# Designing a minibinder for oxidized purine nucleoside triphosphate hydrolase

The target is oxidized purine nucleoside triphosphate hydrolase from Oppiidae, possibly one domain of it: MSGNKVIRKDTLVLVTNKCQQILLGLKKRGFGVNKWNGFGGKVEANESIEDAAKRELLEECNLECNRLEKIGILSFEFVSDPTAPQHLEIHVFHTQDVSGEVRESDEMKPKWFAIQDIPFKDMWADDPLWFPIWLKGSRFRGFFRFSGQSTITDYTLQEISKDSKLEAIQY

The starting binder: MGLTKEQLLLLLAFNIYKNEYPDEDSEEIREKVKEALDAGDFDEARRLAKKSPGLQAMFNFAEKMLD

Predicted starting complex, target first:
């Protein structure tokens, strides 16, 4: 029986450079440990989503960011995993406008990957579904239900034109 | 030097293809295609991919994503 949902809001920042590489971090602890991912985390009280995205990027790999482009919203449900948030809404951003030196943190071990070498088999299984939409220049809105940390049991995924507003997807 | 969106999508499609369909063609042809892609020689990669129906379909799919 479903009642009011408690939705945890997180950020995810994808950093690329002019050499067509993406910066990913190997998660060192917590939910999703040993998976490669972009940089981000929970939006705190009294903090804007964009400010959280910039804060987490700095904390996790030592990069300051001046400009973020919002590229998508992904919603997740994780069944049968007591360590997972029940309902997760991730606000996804992209940037090439960063400064500082990439540095390992307590949370993440960063590495640059060429596009053809992105380690999808060691990433969350939704990533290869929406990365193509992003890389062709489109925005996206999706929902994914996971059983464990490896299996998508069902999902929706929409390509969103740049003229449309992004909204959280409810399932 | 930047890559076109088509070239980026091709690199991505190849990555996904090799992980999803590891047994669809010989390891030799996949490695030769990857070497060409790594060198930025997309014309050579496309030429080599014609030797494999799966790789040819992957190239065609990547092109159609821009439509």
């Amino acid at each position: 029986m479903s009642g009011n949902k408690v939705i945890r809001k997180d950020t995810l920042v994808l950093v690329t450079n002019k050499c067509q590489q993406i910066l990913l971090g190997l998660k060192k602890r917590g939910f999703g440990v040993n998976k490669w991912n972009g940089f981000g985390g929970k939006v705190e009280a009294n903090e804007s989503i964009e400010d959280a995205a910039k804060r987490e990027l700095l904390e996790e790999c030592n990069l300051e960011c001046n400009r973020l482009e919002k590229i998508g919203i992904l919603s997740f449900e994780f069944v049968s995993d007591p360590t997972a948030p029940q309902h997760l809404e991730i606000h996804v951003f992209h940037t090439q406008d960063v400064s500082g030196e990439v540095r390992e943190s307590d949370e993440m071990k960063p590495k640059w990957f060429a596009i053809q070498d992105i380690p999808f088999k060691d990433m969350w299984a939704d990533d290869p579904l929406w990365f193509p939409i992003w890389l062709k220049g489109s925005r996206f809105r999706g929902f994914f239900r996971f059983s464990g940390q490896s299996t998508i049991t069902d999902y929706t995924l929409q390509e969103i034109s740049k003229d449309s507003k992004l909204e959280a997807i409810q399932y | 030097m930047g890559l076109t969106k088509e070239q980026l999508l091709l690199l991505l499609a190849f990555n996904i293809y090799k992980n999803e369909y590891p047994d669809e063609d010989s390891e030799e042809i996949r490695e030769k295609v990857k070497e060409a892609l790594d060198a930025g020689d997309f014309d050579e990669a496309r030429r080599l991919a014609k030797k494999s129906p799966g790789l040819q379909a992957m190239f065609n799919f990547a092109e159609k994503m821009l439509d």

All structures and binding effects here are computed rather than measured, and may be mistaken.

## Trial 1: Lysine in place of Leu9, histidine in place of Leu11

Both leucines sit in the binder's first helix. Leu9 rests against the target's Pro132, Leu135 and Lys136, and Leu11 against its Ile115 and Gln116.

The predicted outcome, compared with the starting sequence, is a large loss. No reliable bound structure emerges, possibly because polar side chains suit these partly hydrophobic surfaces poorly.

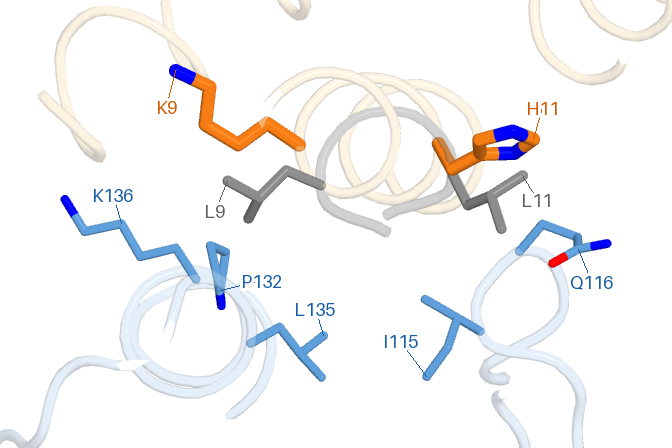
Lysine and histidine (orange) in place of Leu9 and Leu11 (gray), with target Ile115, Gln116, Pro132, Leu135 and Lys136 (blue). Each close-up shows one of several predicted models, with close polar atoms joined by dashes; only those that persist from model to model count as bonds in the text.

## Trial 2: Glutamine in place of Leu9, phenylalanine in place of Leu11

The same two leucines cover the target's Leu135 and Ile115, respectively.

This variant is modelled as a badly compromised binder, with no dependable placement. Polarity at position 9 or bulk at 11 could be responsible.

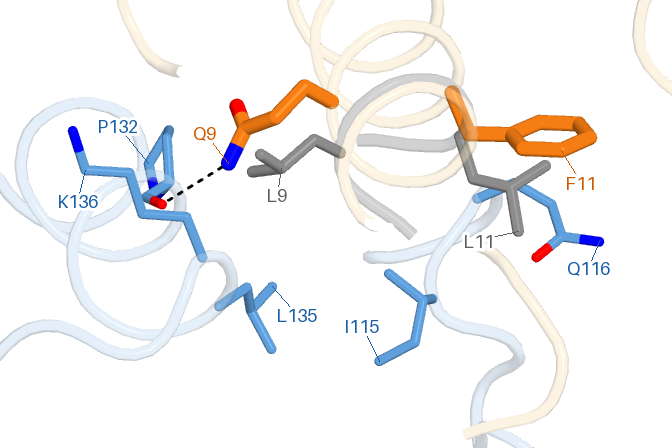
Glutamine and phenylalanine in place of Leu9 and Leu11, with target Ile115, Gln116, Pro132 and Leu135.

## Trial 3: Leucine in place of Met1, alanine in place of Leu11

Met1, at the binder's tip, has no steady partner, while Leu11 meets target Ile115 and Gln116.

Against the starting sequence, the pair is predicted to make a better binder, which becomes the parent sequence for what follows. Ala11 keeps both partners. Binder Lys34 and Leu37 now pack against target Gln116, and binder Met65 against target Lys136, although binder Ile16 loses target Phe120 and Pro128. A smaller residue at 11 may let the helices settle differently, but neither substitution is tested alone.

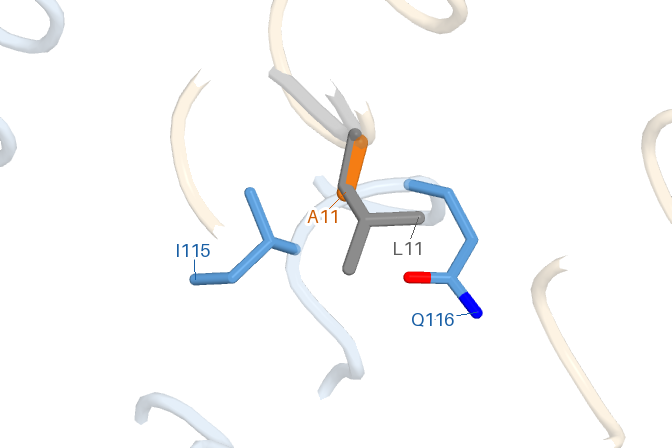
Alanine in place of Leu11, with target Ile115 and Gln116.

## Trial 4: Serine in place of Leu8, histidine in place of Phe14, tryptophan in place of Asn19

Along the first helix, Leu8 touches the target's Gln20 and Ile115, Phe14 grazes its Gln116, and Asn19 brushes its Phe120 and Lys121.

The computed result, relative to the parent sequence, is a heavy loss. The complex is too uncertain to show which substitution matters.

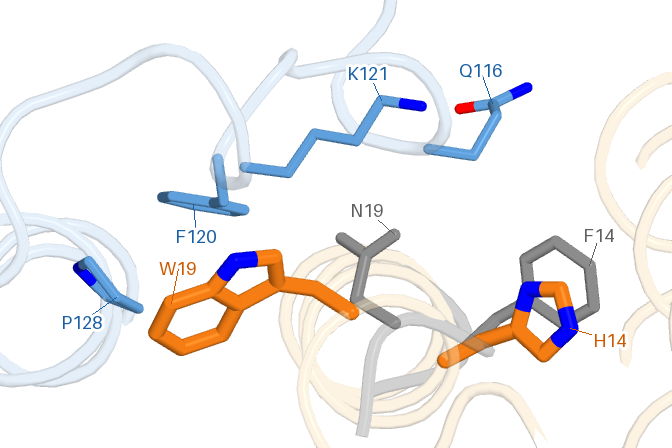
Histidine and tryptophan in place of Phe14 and Asn19, with target Gln116, Phe120, Lys121 and Pro128.

## Trial 5: Tryptophan in place of Asn19

Only Asn19 changes, at the fringe of target Phe120 and Lys121.

The variant behaves as a much weaker binder in the prediction, with no convincing bound arrangement. Tryptophan alone is enough to do this, perhaps because its large ring lacks room.

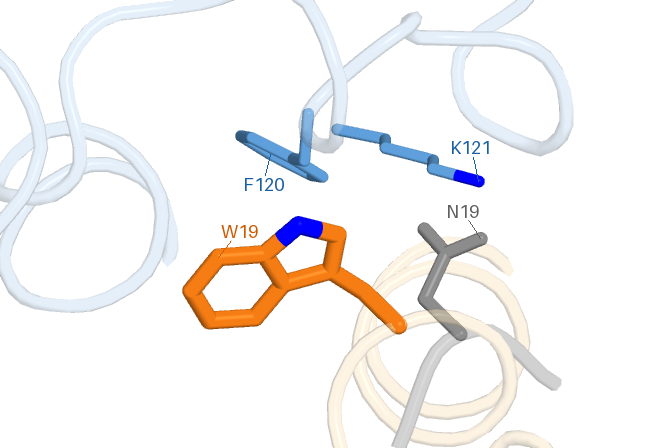
Tryptophan in place of Asn19, with target Phe120 and Lys121.

## Trial 6: Tyrosine in place of Phe14, alanine in place of Asn19

Phe14 only just reaches target Gln116, and Asn19 skims target Phe120 and Lys121.

Against the parent sequence, these substitutions are expected to leave a poorer binder. Tyr14 packs against target Gln116, but Ala19 has no lasting contact. Losing asparagine's light touch may be the cost in this setting.

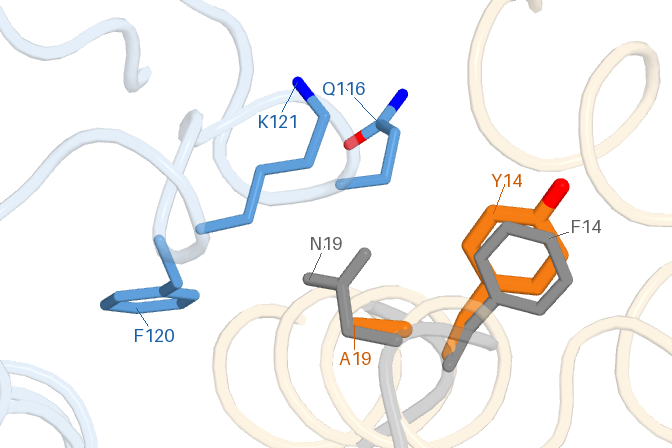
Tyrosine and alanine in place of Phe14 and Asn19, with target Gln116, Phe120 and Lys121.

## Trial 7: Tyrosine in place of Phe14, asparagine in place of Asp23

Phe14 again starts at the edge of target Gln116, while Asp23 sits in a binder loop with no regular target contact.

The predicted outcome is a gain, and both substitutions join the parent sequence. Tyr14 lies against target Gln116, and Asn23 stays free. Either the packing or the removal of a negative charge could help, and the contrast suggests alanine was the previous trial's liability.

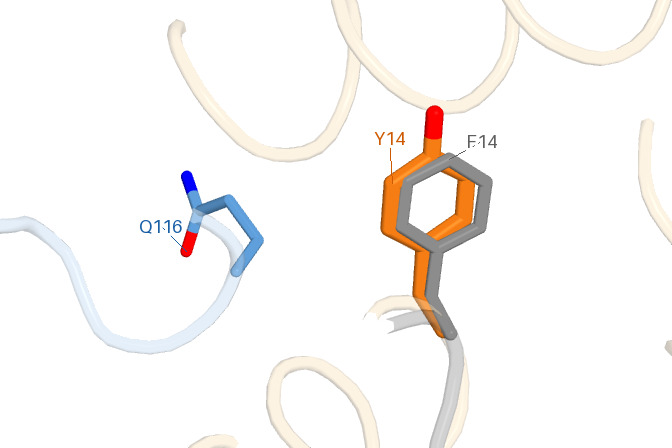
Tyrosine in place of Phe14, with target Gln116.

## Trial 8: Phenylalanine in place of Leu9, tryptophan in place of Asn15

Leu9 contacts target Leu135 and Lys136. Asn15, in the same binder helix, hydrogen-bonds to the target backbone at Ile115, Gln116 and Ile118, and packs against its Gln116 and Phe120.

This variant is computed to be a severely impaired binder, without a trustworthy pose. Tryptophan probably cannot fit so close to the target backbone, though phenylalanine may contribute.

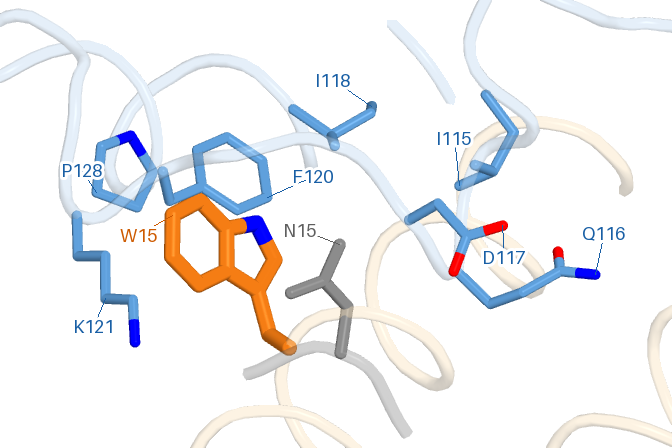
Tryptophan in place of Asn15, overlaid on the parent's pose, with target Ile115, Gln116, Ile118 and Phe120.

## Trial 9: Tyrosine in place of Gly2, glutamine in place of Lys18, threonine in place of Asp38

Gly2, in the opening loop, grazes target Lys18 and Gln20. The binder's own Lys18 hydrogen-bonds to the backbone of target Gln116. Asp38, in the second helix, also bonds to that glutamine and lies near the like-charged target Asp117.

Against the parent sequence, the trio is predicted to give a far poorer binder. Thr38 keeps its bond and Tyr2 brushes target Gln20, but Gln18 disengages and binder Lys34 stops packing against target Gln116. These losses may outweigh any relief of charge repulsion.

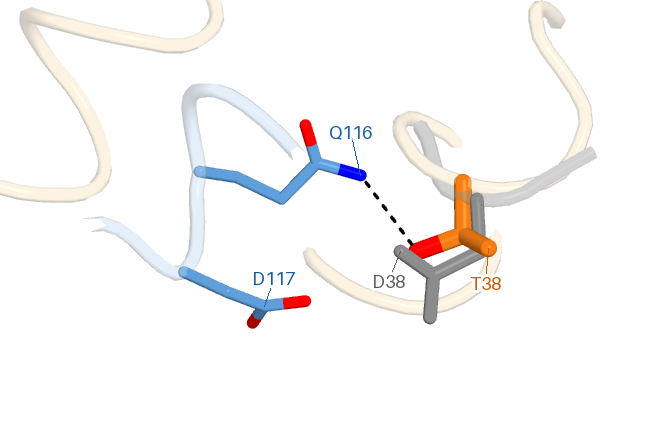
Threonine in place of Asp38, with target Gln116 and Asp117.

## Trial 10: Phenylalanine in place of Ala11, isoleucine in place of Met65

Ala11 nestles against target Ile115 and Gln116. Met65, in the binder's fourth helix, covers target Pro132 and Lys136.

The modelled outcome is a large loss, leaving no credible complex. Crowding at 11 would fit the earlier phenylalanine trial, but branched isoleucine might also replace flexible methionine poorly.

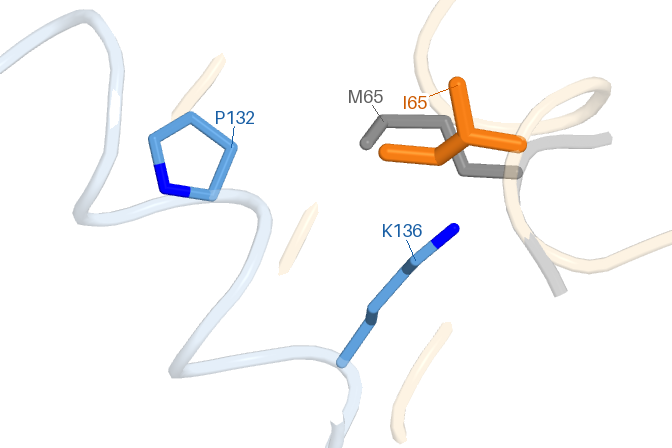
Isoleucine in place of Met65, with target Pro132 and Lys136.

## Trial 11: Leucine in place of Ala11, alanine in place of Leu12, glutamine in place of Asn15

Ala11 touches the target's Ile115 and Gln116, Leu12 spans its Ile115, Phe120, Pro132 and Leu135, and Asn15 bonds to its backbone.

The variant is predicted to be a much worse binder, and its placement is unresolved. Shrinking Leu12 plausibly uncovers a hydrophobic patch, while the other substitutions add bulk where space seems limited.

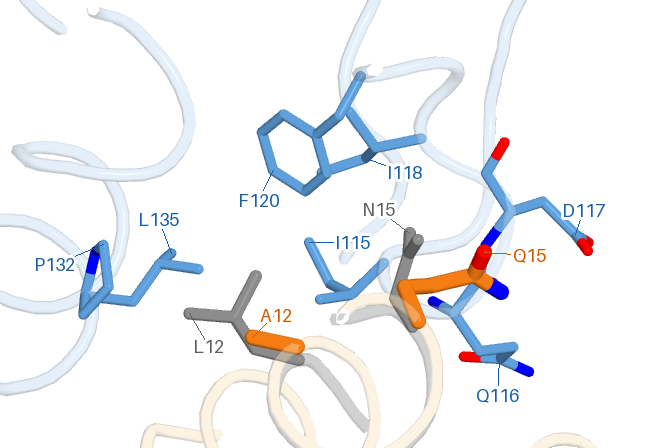
Alanine and glutamine in place of Leu12 and Asn15, overlaid on the parent's pose, with target Ile115, Phe120, Pro132 and Leu135.

## Trial 12: Serine in place of Asn15

Asn15 bonds to the backbone of target Ile115, Gln116 and Ile118.

Against the parent sequence, serine is predicted to make a far better binder, and it is carried forward. Of those bonds it keeps only the one to Ile115, while still touching target Gln116 and Phe120. Binder Lys18 also loses its backbone bond. In exchange, binder Ile16 regains target Phe120 and Pro128, and binder Asn19 settles onto that phenylalanine. The shorter side chain likely permits closer packing that is worth more than the lost hydrogen bonds.

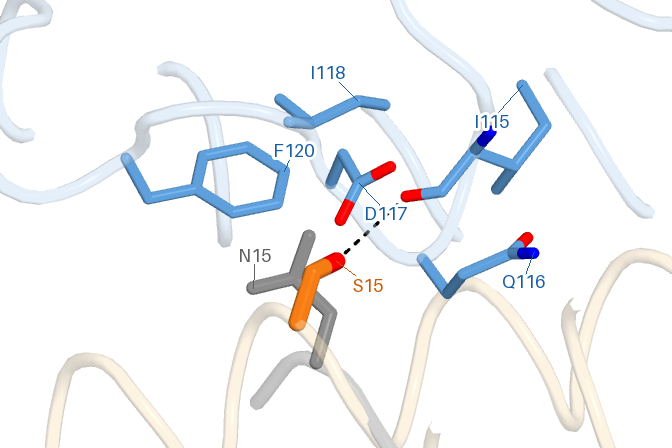
Serine in place of Asn15, with target Ile115, Gln116, Ile118 and Phe120.

## Trial 13: Asparagine in place of Ser15, glutamate in place of Asn19

Ser15 bonds to the backbone of target Ile115. Asn19 now packs against target Phe120 and Lys121, bonding to the latter's backbone.

The expected outcome, compared with the parent sequence, is a steep loss. Asn15 recovers its old bonds, but Glu19 retains only packing with target Lys121, and binder Ile16 loses target Pro128. Undoing the serine probably explains much of this.

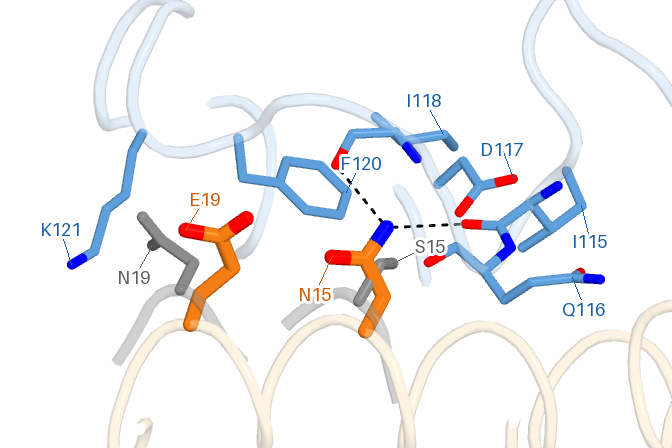
Asparagine and glutamate in place of Ser15 and Asn19, with target Ile115, Gln116, Phe120 and Lys121.

## Trial 14: Tryptophan in place of both Lys5 and Met65

Lys5, early in the first helix, leans on the target's Lys136, and Met65 on its Pro132 and Lys136.

This variant is modelled as a greatly weakened binder. Trp5 additionally reaches target Leu135, while Trp65 keeps a backbone bond to target Lys136 but stops packing against it. Binder Leu9 loses target Pro132, suggesting that the rings disturb their neighbors' fit.

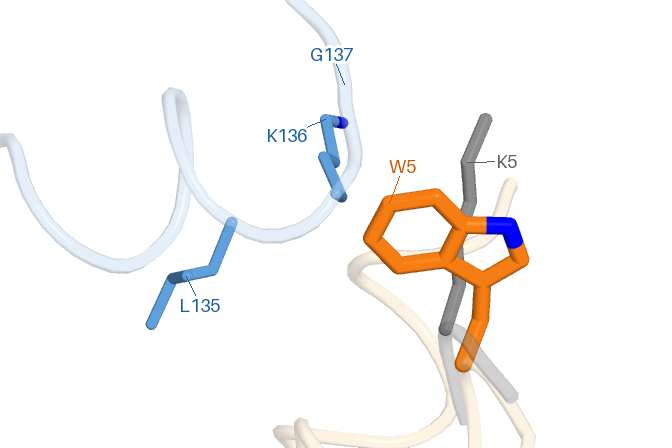
Tryptophan in place of Lys5, with target Leu135, Lys136 and Gly137.

## Trial 15: Alanine in place of Asn19, lysine in place of both Asn60 and Phe61

Asn19 engages target Phe120 and Lys121. Asn60 and Phe61, in the binder's fourth helix, make no sustained target contact.

Against the parent sequence, the combination is predicted to yield a better binder, and all three are kept. Ala19 gives up the backbone bond but holds both packing partners, unlike in trial 6, perhaps because Ser15 now brings it closer. Neither lysine engages the target, so the contacts do not explain the gain.

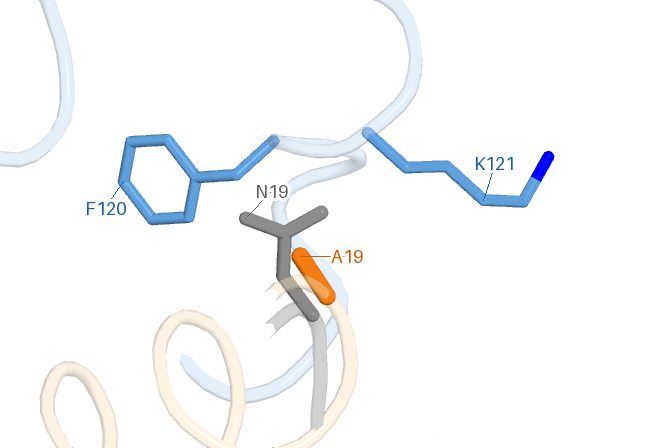
Alanine in place of Asn19, with target Phe120 and Lys121.

## Trial 16: Histidine in place of Leu3

Leu3, in the binder's opening loop, rests on target Gln20.

The predicted outcome is a wash, and the parent sequence stays. His3 makes the same contact, suggesting a tolerant position.

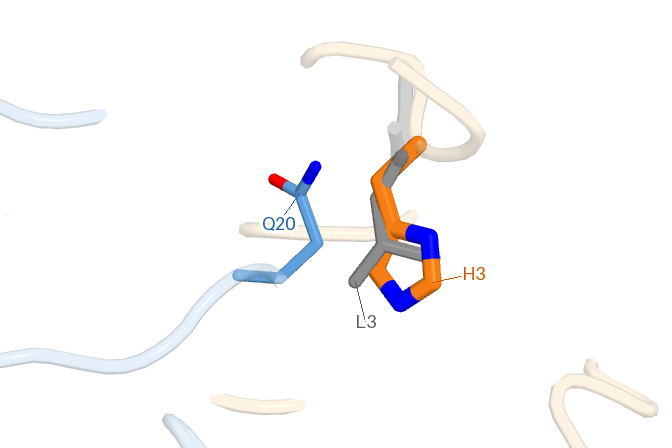
Histidine in place of Leu3, with target Gln20.

## The final design

The best design comes from trial 15 and carries Leu1, Ala11, Tyr14, Ser15, Ala19, Asn23, Lys60 and Lys61. It is predicted to bind far better than the start, with a confidently modelled interface.

Its sequence: LGLTKEQLLLALAYSIYKAEYPNEDSEEIREKVKEALDAGDFDEARRLAKKSPGLQAMFKKAEKMLD

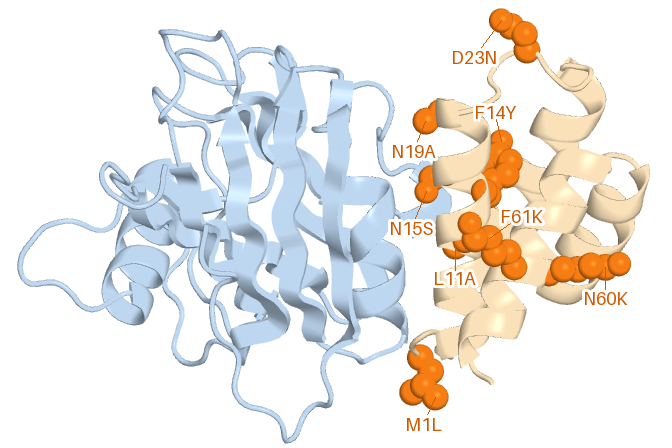
The final complex, with the target pale blue, the binder pale orange and the changed side chains as orange spheres.

## What this target wants from a binder

The predictions favor a helix that lays aliphatic side chains, binder Leu9, Leu12 and Ile16, across the target's hydrophobic patch of Ile115, Phe120, Pro128, Phe131, Pro132 and Leu135. Beside them, they favor small residues: most clearly serine at 15, and probably alanine at 11. Position 19 accepts asparagine or, in the final setting with Ser15, alanine.

Around this core, the favored design surrounds target Gln116 with binder Tyr14, Lys34, Leu37 and Asp38. Binder Lys34 also forms a salt bridge with target Asp117, and the flexible binder residues Lys5 and Met65 hold target Lys136.

The predictions disfavor tryptophan at 19. On evidence from combined substitutions only, they also argue against large rings at 5, 11, 15 and 65, polar residues at 9, and trimming Leu12. Where the two compete, close packing appears to matter more than extra hydrogen bonds.